The target, a DUF5659 domain-containing protein from Thermotogales: MREMSDFEKLSSMLIQYAAMLNTKIWICEKIGRRLSCIARAGDERYTESFIVYEDEKYLMFAEREIDEDEYVLIREIIERVKEMREPSESSDLKE

The starting binder, a nanobody numbered sequentially along its chain: QVQLQESGGGLVQAGGSLRLSCAASGSINLIGTMGWYRQAPGKQRELVAHSTRFGEIDYADSVKGRFTISRDNAKNTVYLQMNSLKPEDTAVYYCNAETWDVGGDLQDYWGQGTQVTVSS

Backbone model:
């Protein structure tokens, strides 16, 4: 689909993980003192819930806290986001 | 709303160590990044160190290798271990917590500050 936006591509990926985690998830980019939603699996706007990931560029919200054994999926999500948006990072990590 | 309570400041000789603590209360589920800033007399407040809930840490160049930030998410508390203290570290140290509201705007919360004085 050449016409899918980056938002739609990231959201399609995110829906699969949200189903595995049984929660809605939103991913936002930090732009100064504001957040810009770059993907969602859930309602149009994120709800005030739980911060489940944060770094210098990104924040991820979920409807619930994420258990320790579930954080591997959170890390996979953020790695896929970075591969799609920051191609100079580690997308070639194989073997 | 978020309230921050600092402790652990004081007077110490150069080369000594101090550990600061900052406990958060209130709407703590909204807190992302916590950290420490300092302000010496006649200077602007500057970042010392900050940490996300997930271990993303940044330090000011002037404190790298001497200071260590750590965070206990279960207690909603951030710590600053200050080793090899120098007189130029003398300042009021402020705890900061960042929250993100429903509209996506950053809100900052600050403690009252704790004095650190390093004598020669």
């Amino acid at each position: 689909m050449r016409e899918m936006s980056d938002f739609e591509k990231l959201s399609s990926m995110l829906i699969q993980y949200a189903a595995m985690l049984n929660t809605k998830i939103w991913i936002c980019e930090k732009i100064g003192r504001r957040l810009s939603c770059i993907a969602r699996a859930g309602d149009e706007r994120y709800t005030e819930s739980f911060i489940v990931y944060e770094d210098e560029k990104y924040l991820m919200f979920a409807e619930r806290e994420i258990d320790e054994d579930e954080y591997v999926l959170i890390r996979e999500i953020i790695e896929r986001v970075k591969e799609m948006r920051e191609p100079s990072e580690s997308s070639d990590l194989k073997e | 709303q978020v309230q921050l309570q600092e402790s652990g400041g004081g007077l110490v000789q150069a080369g000594g160590s101090l550990r600061l603590s900052c406990a958060a209360s209130g709407s703590i589920n909204l807190i992302g990044t916590m950290g420490w800033y300092r302000q010496a007399p006649g200077k602007q407040r500057e970042l010392v160190a900050h940490s996300t809930r997930f271990g993303e840490i940044d330090y000011a160049d002037s404190v790298k290798g001497r200071f260590t930030i750590s965070r206990d998410n279960a207690k909603n508390t951030v710590y600053l271990q200050m080793n090899s203290l120098k007189p130029e570290d003398t300042a009021v140290y402020y705890c900061n917590a960042e929250t993100w509201d429903v509209g996506g705007d950053l809100q900052d919360y600050w403690g009252q500050g704790t004095q650190v004085t390093v004598s020669s």

The site is mostly strands, and it offers three kinds of chemistry. The target's Leu35, Ile51, Leu59 and Phe61 are hydrophobic, its Lys30, Arg33 and Arg34 are basic, and its Glu54, Asp55 and Glu56 are acidic. Every structure and outcome we discuss is computed, and none has been measured.

## Variant 1

We begin with Leu30→Tyr/Gly32→Arg/Asp105→Asn. In CDR1, Leu30 rests against the target's Glu48, and Gly32 grazes its Ile51 and Glu54. In CDR3, Asp105 forms a salt bridge with target Arg34. At first pass, the prediction is that these substitutions hurt binding. No reliable pose emerges, and we cannot separate added bulk from lost charge.

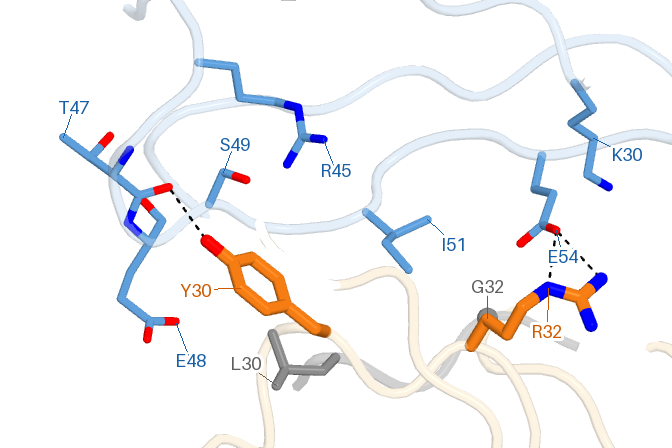
Leu30→Tyr/Gly32→Arg near target Glu48, Ile51 and Glu54, with old side chains gray, new ones orange and target residues blue. Dashes in these pictures mark polar contacts in a single prediction; a bond that most other predictions lack is treated as absent in the text.

## Variant 2

Next is Leu106→Met in CDR3, where leucine packs against target Arg33 and hydrogen-bonds to it through the backbone. The substitution improves predicted binding. Methionine keeps those contacts. Elsewhere, the binder's Asn29 gains a backbone bond to target Ile51, and its Trp100 now leans on that residue, while a few other contacts disappear. The flexible side chain may let the binder settle differently. This becomes the running best.

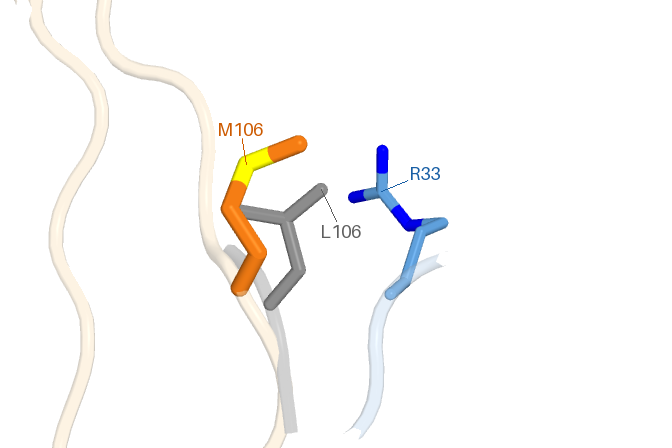
Leu106→Met beside target Arg33.

## Variant 3

Consider Leu30→Phe/Phe54→Tyr/Trp100→Phe. Leu30 now only brushes the target, while Phe54, in CDR2, lies against target Tyr53 and Tyr71. Trp100, in CDR3, reaches target Lys30, Arg33, Leu35, Ile51 and Leu59. This variant seems, by prediction, to bind far less strongly than the running best, and it has no dependable pose. Shrinking the well-connected tryptophan is a plausible cause, though it is not isolated.

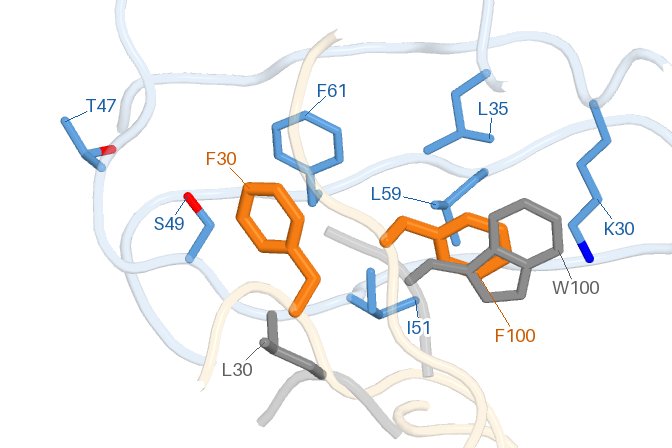
Trp100→Phe/Leu30→Phe near target Lys30, Leu35, Ile51, Leu59 and Phe61.

## Variant 4

Asp105→Glu lengthens an acid that, in the running best, only skims target Arg33 and Arg34. It appears inconsequential for computed binding. Glutamate does pack against Arg34, but with the charge unchanged, the extra reach apparently adds little. We keep aspartate.

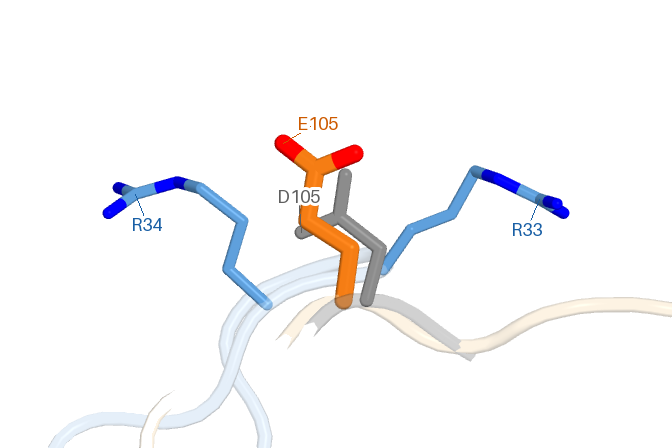
Asp105→Glu beside target Arg33 and Arg34.

## Variant 5

Now take Asn29→Asp/Thr52→Val/Asp101→Gln. Asn29 bonds to the backbone of target Ser49 and Ile51 and packs against Phe50. Thr52 rests on target Glu54, and Asp101 makes only glancing contacts. With these substitutions, the binder is expected to bind less tightly.

Val52 and Gln101 behave much like their predecessors, but Asp29 loses both hydrogen bonds and sits near the like-charged target Glu65. Asparagine's amide can donate a hydrogen bond and a carboxylate cannot, which may explain part of the loss.

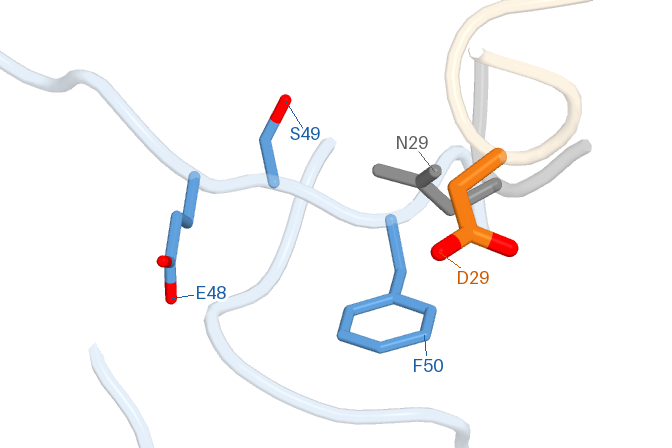
Asn29→Asp near target Glu48, Ser49 and Phe50.

## Variant 6

Arg53→His alters a CDR2 residue in faint contact with target Ile51 and Glu54. If we apply it, predicted binding stays flat. Histidine packs against Ile51, and its backbone bonds to Glu54, perhaps offsetting the loss of a positive charge near acids. Arginine stays.

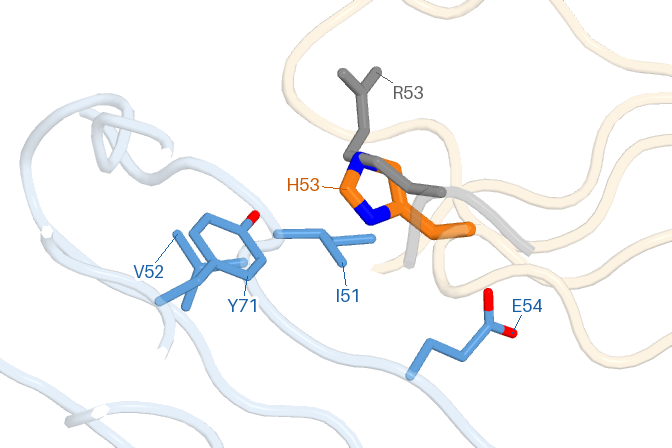
Arg53→His near target Ile51, Val52, Glu54 and Tyr71.

## Variant 7

Met106→Phe puts a ring on the residue that holds target Arg33 by packing and backbone bonds. A quick look at the prediction suggests it hurts binding. Phenylalanine still packs there, but the backbone bonds vanish, as does the salt bridge from the binder's Asp108 to Arg33. A rigid ring probably fits less well here than a pliable chain.

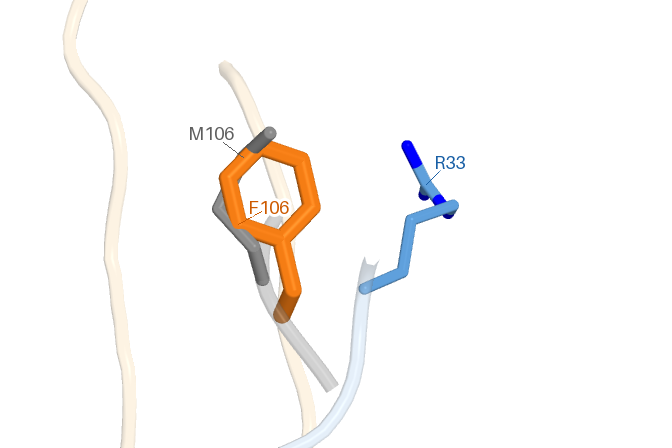
Met106→Phe beside target Arg33.

## Variant 8

Ile31→Tyr enlarges a CDR1 residue that just brushes target Ile51. It sharply weakens predicted binding, leaving no trustworthy pose. So slight a contact does not explain this, although the larger side chain might disturb the loop's shape.

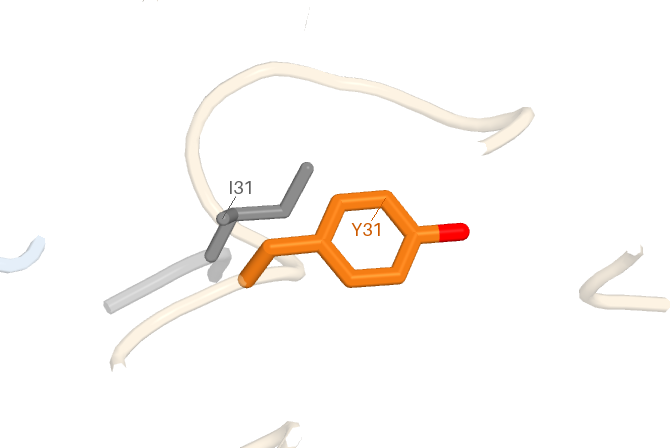
Ile31→Tyr, with no target residue close enough to draw.

## Variant 9

We turn to Leu30→Ala/Thr33→Ser/Phe54→His. Leu30 grazes target Ser49 and Ile51, Thr33 bonds to target Glu54 through both side chain and backbone, and Phe54 leans on target Tyr53 and Tyr71. The model suggests this variant binds about as strongly as the running best, so we do not adopt it.

Ala30 remains peripheral, Ser33 preserves both bonds, and His54 retains the packing while adding a hydrogen bond to Tyr71. The small hydroxyl seems sufficient at position 33.

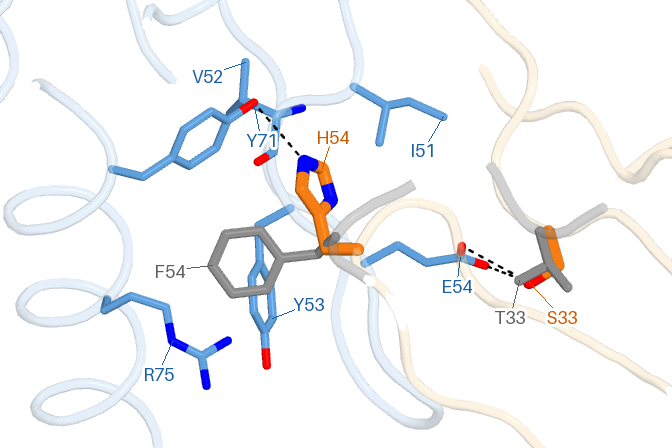
Phe54→His/Thr33→Ser near target Tyr53, Glu54 and Tyr71.

## Variant 10

Thr33→Tyr/Phe54→Leu/Trp100→Leu changes the binder's link to target Glu54, its ring against target Tyr53 and Tyr71, and its broadest hydrophobic contact. The combination appears highly detrimental to predicted binding, and no credible pose is found. Tyrosine may crowd Glu54, or leucine may underfill the tryptophan's place, but we cannot tell which.

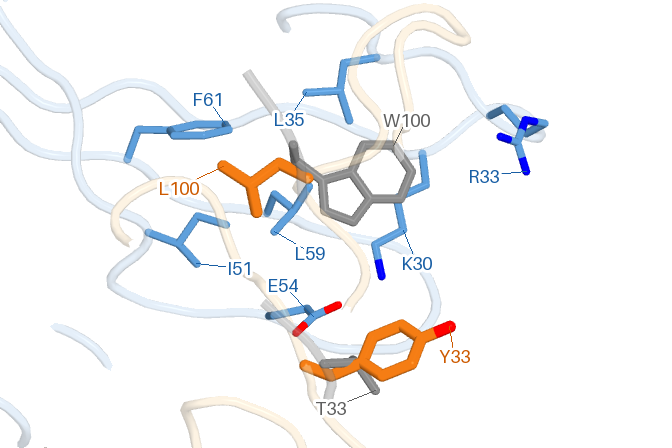
Trp100→Leu/Thr33→Tyr laid onto the earlier design's pose, near target Leu35, Ile51, Glu54 and Leu59.

## Variant 11

Thr52→Gly removes a CDR2 side chain that rests on target Glu54. The binder is expected to bind just as tightly. Glycine hardly reaches the glutamate, but the binder's Phe54 now packs against it, possibly compensating. We retain threonine.

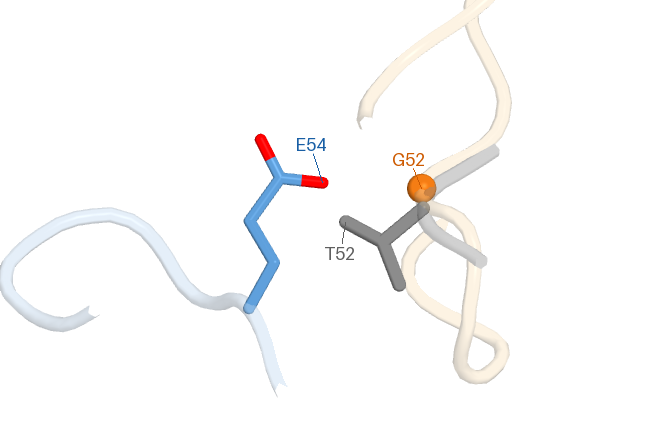
Thr52→Gly beside target Glu54.

## Variant 12

Glu98→Asp shortens a CDR3 acid lying close to another acid, target Glu54. If we make this substitution, predicted binding goes down. The like charges remain neighbours, and the contacts offer no clear reason for the decline.

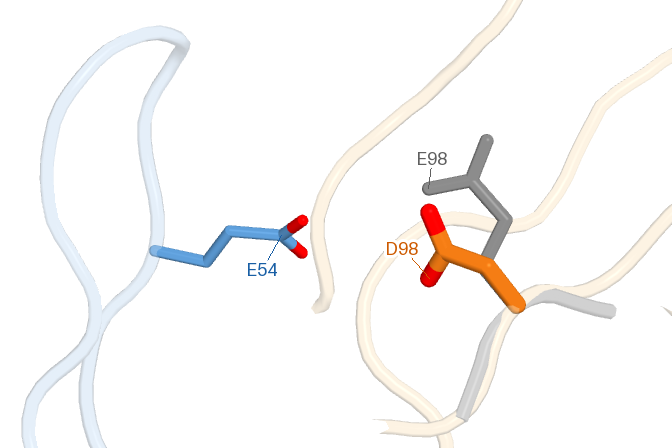
Glu98→Asp beside target Glu54.

## Variant 13

Trp100→Glu changes only the residue spanning target Lys30, Arg33, Leu35, Ile51 and Leu59. On first reading, the prediction is that it badly hurts binding, and no pose is convincing. Despite the basic neighbours, this patch probably needs a broad nonpolar surface, since burying a carboxylate is costly. That would also fit the variants carrying phenylalanine or leucine here.

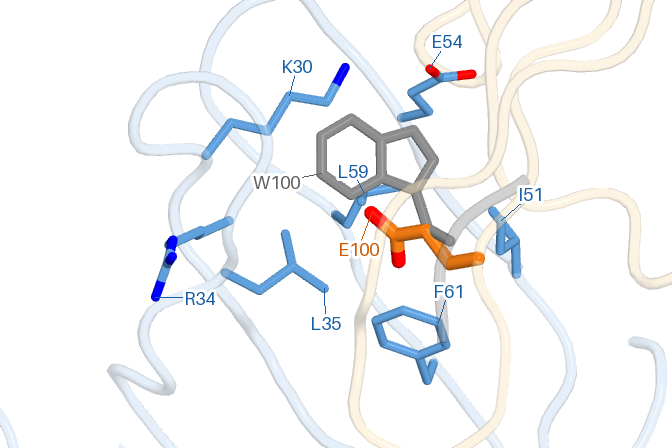
Trp100→Glu laid onto the earlier design's pose, near target Lys30, Leu35, Ile51, Leu59 and Phe61.

## Variant 14

Here we have Thr33→Ile/Asp105→Val/Asp108→Gly. Thr33 bonds to target Glu54, Asp105 skims target Arg33 and Arg34, and Asp108 pairs with that same Arg33. The set weakens modelled binding. Ile33 keeps the backbone bond but has no hydroxyl, Val105 stays marginal, and Gly108 gives up the salt bridge. Either lost polar contact could contribute.

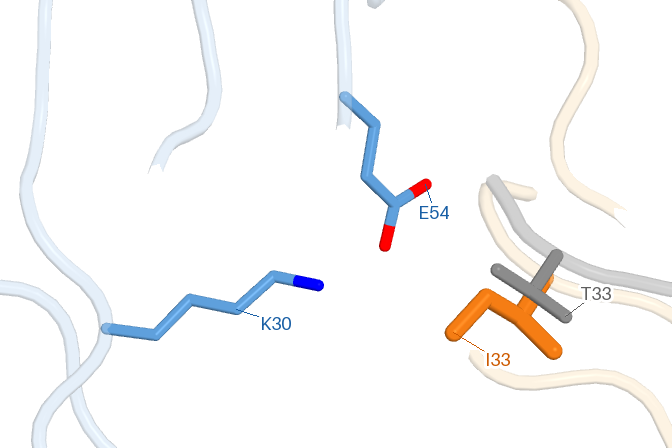
Thr33→Ile near target Lys30 and Glu54.

## Variant 15

Gly32→Phe adds a ring where CDR1 passes lightly over target Ile51 and Glu54. This variant is predicted to bind much less strongly than the running best, with no reliable pose. There may be no room for a large side chain, or the loop may need glycine's flexibility. Both ideas also fit the earlier variant carrying arginine here.

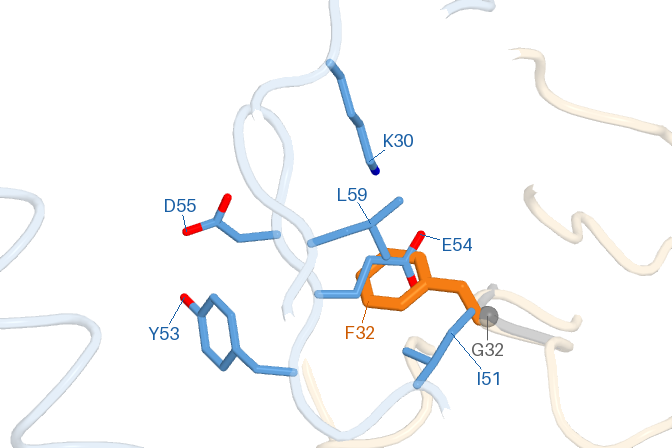
Gly32→Phe laid onto the earlier design's pose, near target Lys30, Ile51 and Glu54.

## Variant 16

Phe54→Ser replaces the ring lying against target Tyr53 and Tyr71 with a small hydroxyl. It appears highly beneficial to predicted binding. Serine gives up Tyr71, keeps Tyr53, and bonds to the backbone of target Glu54 through both its own backbone and its side chain.

Its small size likely lets CDR2 approach the strand closely, something the bulkier histidine may not have allowed. This is our new running best.

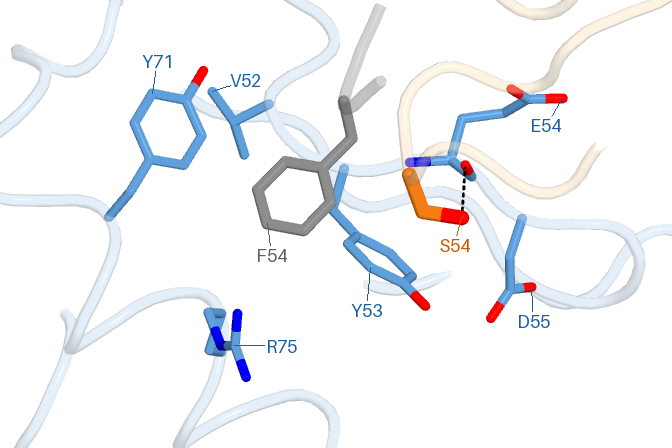
Phe54→Ser near target Tyr53, Glu54, Asp55 and Tyr71.

## Variant 17

Now consider Arg53→Lys/Glu56→Gly/Val102→Gly. In the running best, Arg53 contacts target Ile51 and Glu54. The binder's Glu56 touches the target's acidic Asp55 and Glu56, bonding to the latter's backbone. Val102 packs against target Tyr46 and Phe61. With these substitutions, we expect tighter binding.

Lys53 bonds to the backbone of Ile51, Gly56 withdraws from the acids, and the backbone of Gly102 bonds to target Trp26 and Ser49. The binder's Asp101 and Gly103 also gain bonds to Tyr46. Reduced repulsion and a closer CDR3 may both help, though neither is tested alone. We carry all three forward.

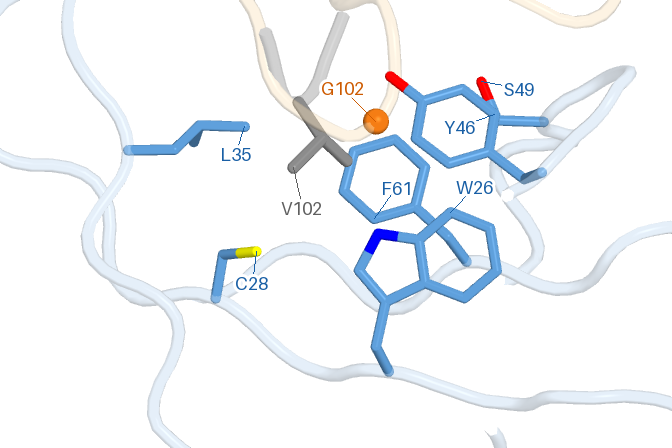
Val102→Gly near target Trp26, Tyr46, Ser49 and Phe61.

## Variant 18

Leu30→Ser/Asp101→Asn/Gly102→Ser alters the peripheral Leu30, the Asp101 bonded to target Tyr46, and the Gly102 bonded to target Trp26 and Ser49. If we apply it, computed binding drops steeply.

Ser30 remains marginal, Asn101 has no stable contact, and Ser102 only grazes target Arg45. The binder's Gly103 loses its bond to Tyr46 too. The CDR3 tip seems to have shifted, though we cannot blame any single substitution.

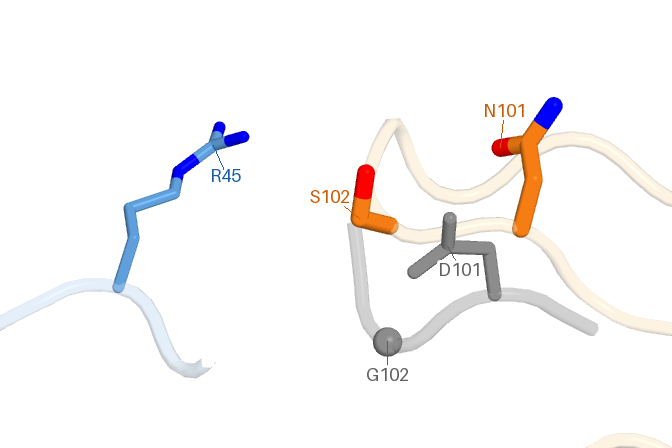
Gly102→Ser/Asp101→Asn near target Arg45, with the old binder laid onto the new pose.

## What this target wants

The overall best is variant 17, which carries Arg53→Lys/Phe54→Ser/Glu56→Gly/Val102→Gly/Leu106→Met. It is predicted to bind far better than the starting design, with a confidently modelled interface.

Its sequence: QVQLQESGGGLVQAGGSLRLSCAASGSINLIGTMGWYRQAPGKQRELVAHSTKSGGIDYADSVKGRFTISRDNAKNTVYLQMNSLKPEDTAVYYCNAETWDGGGDMQDYWGQGTQVTVSS

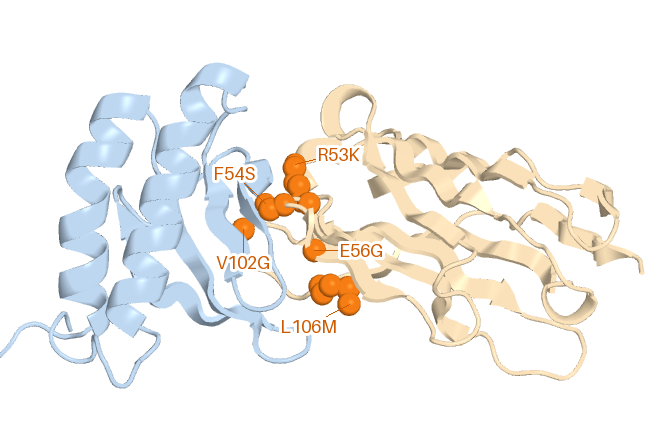
The final complex, with the target pale blue, the binder pale orange and side chains that differ from the start as orange spheres.

The predictions favor a large aromatic anchor, Trp100, against the target's Leu35, Ile51, Leu59 and Phe61. Along the target's Ser49 to Glu54, they favor hydrogen bonding: an amide at binder position 29, small hydroxyls at 33 and especially 54, and lysine at 53.

In CDR3, they favor a flexible Met106 against target Arg33, with Asp105 and Asp108 pairing with target Arg34 and Arg33. The binder's Asp101, Gly102 and Gly103 form a compact tip that bonds to target Tyr46, Trp26 and Ser49, although the evidence there comes from combined substitutions.

They argue against replacing Trp100, placing large side chains at binder positions 31 and 32, putting phenylalanine at 106 or shortening Glu98. More tentatively, they also discourage acids at 29 and 56, where the target presents acids of its own.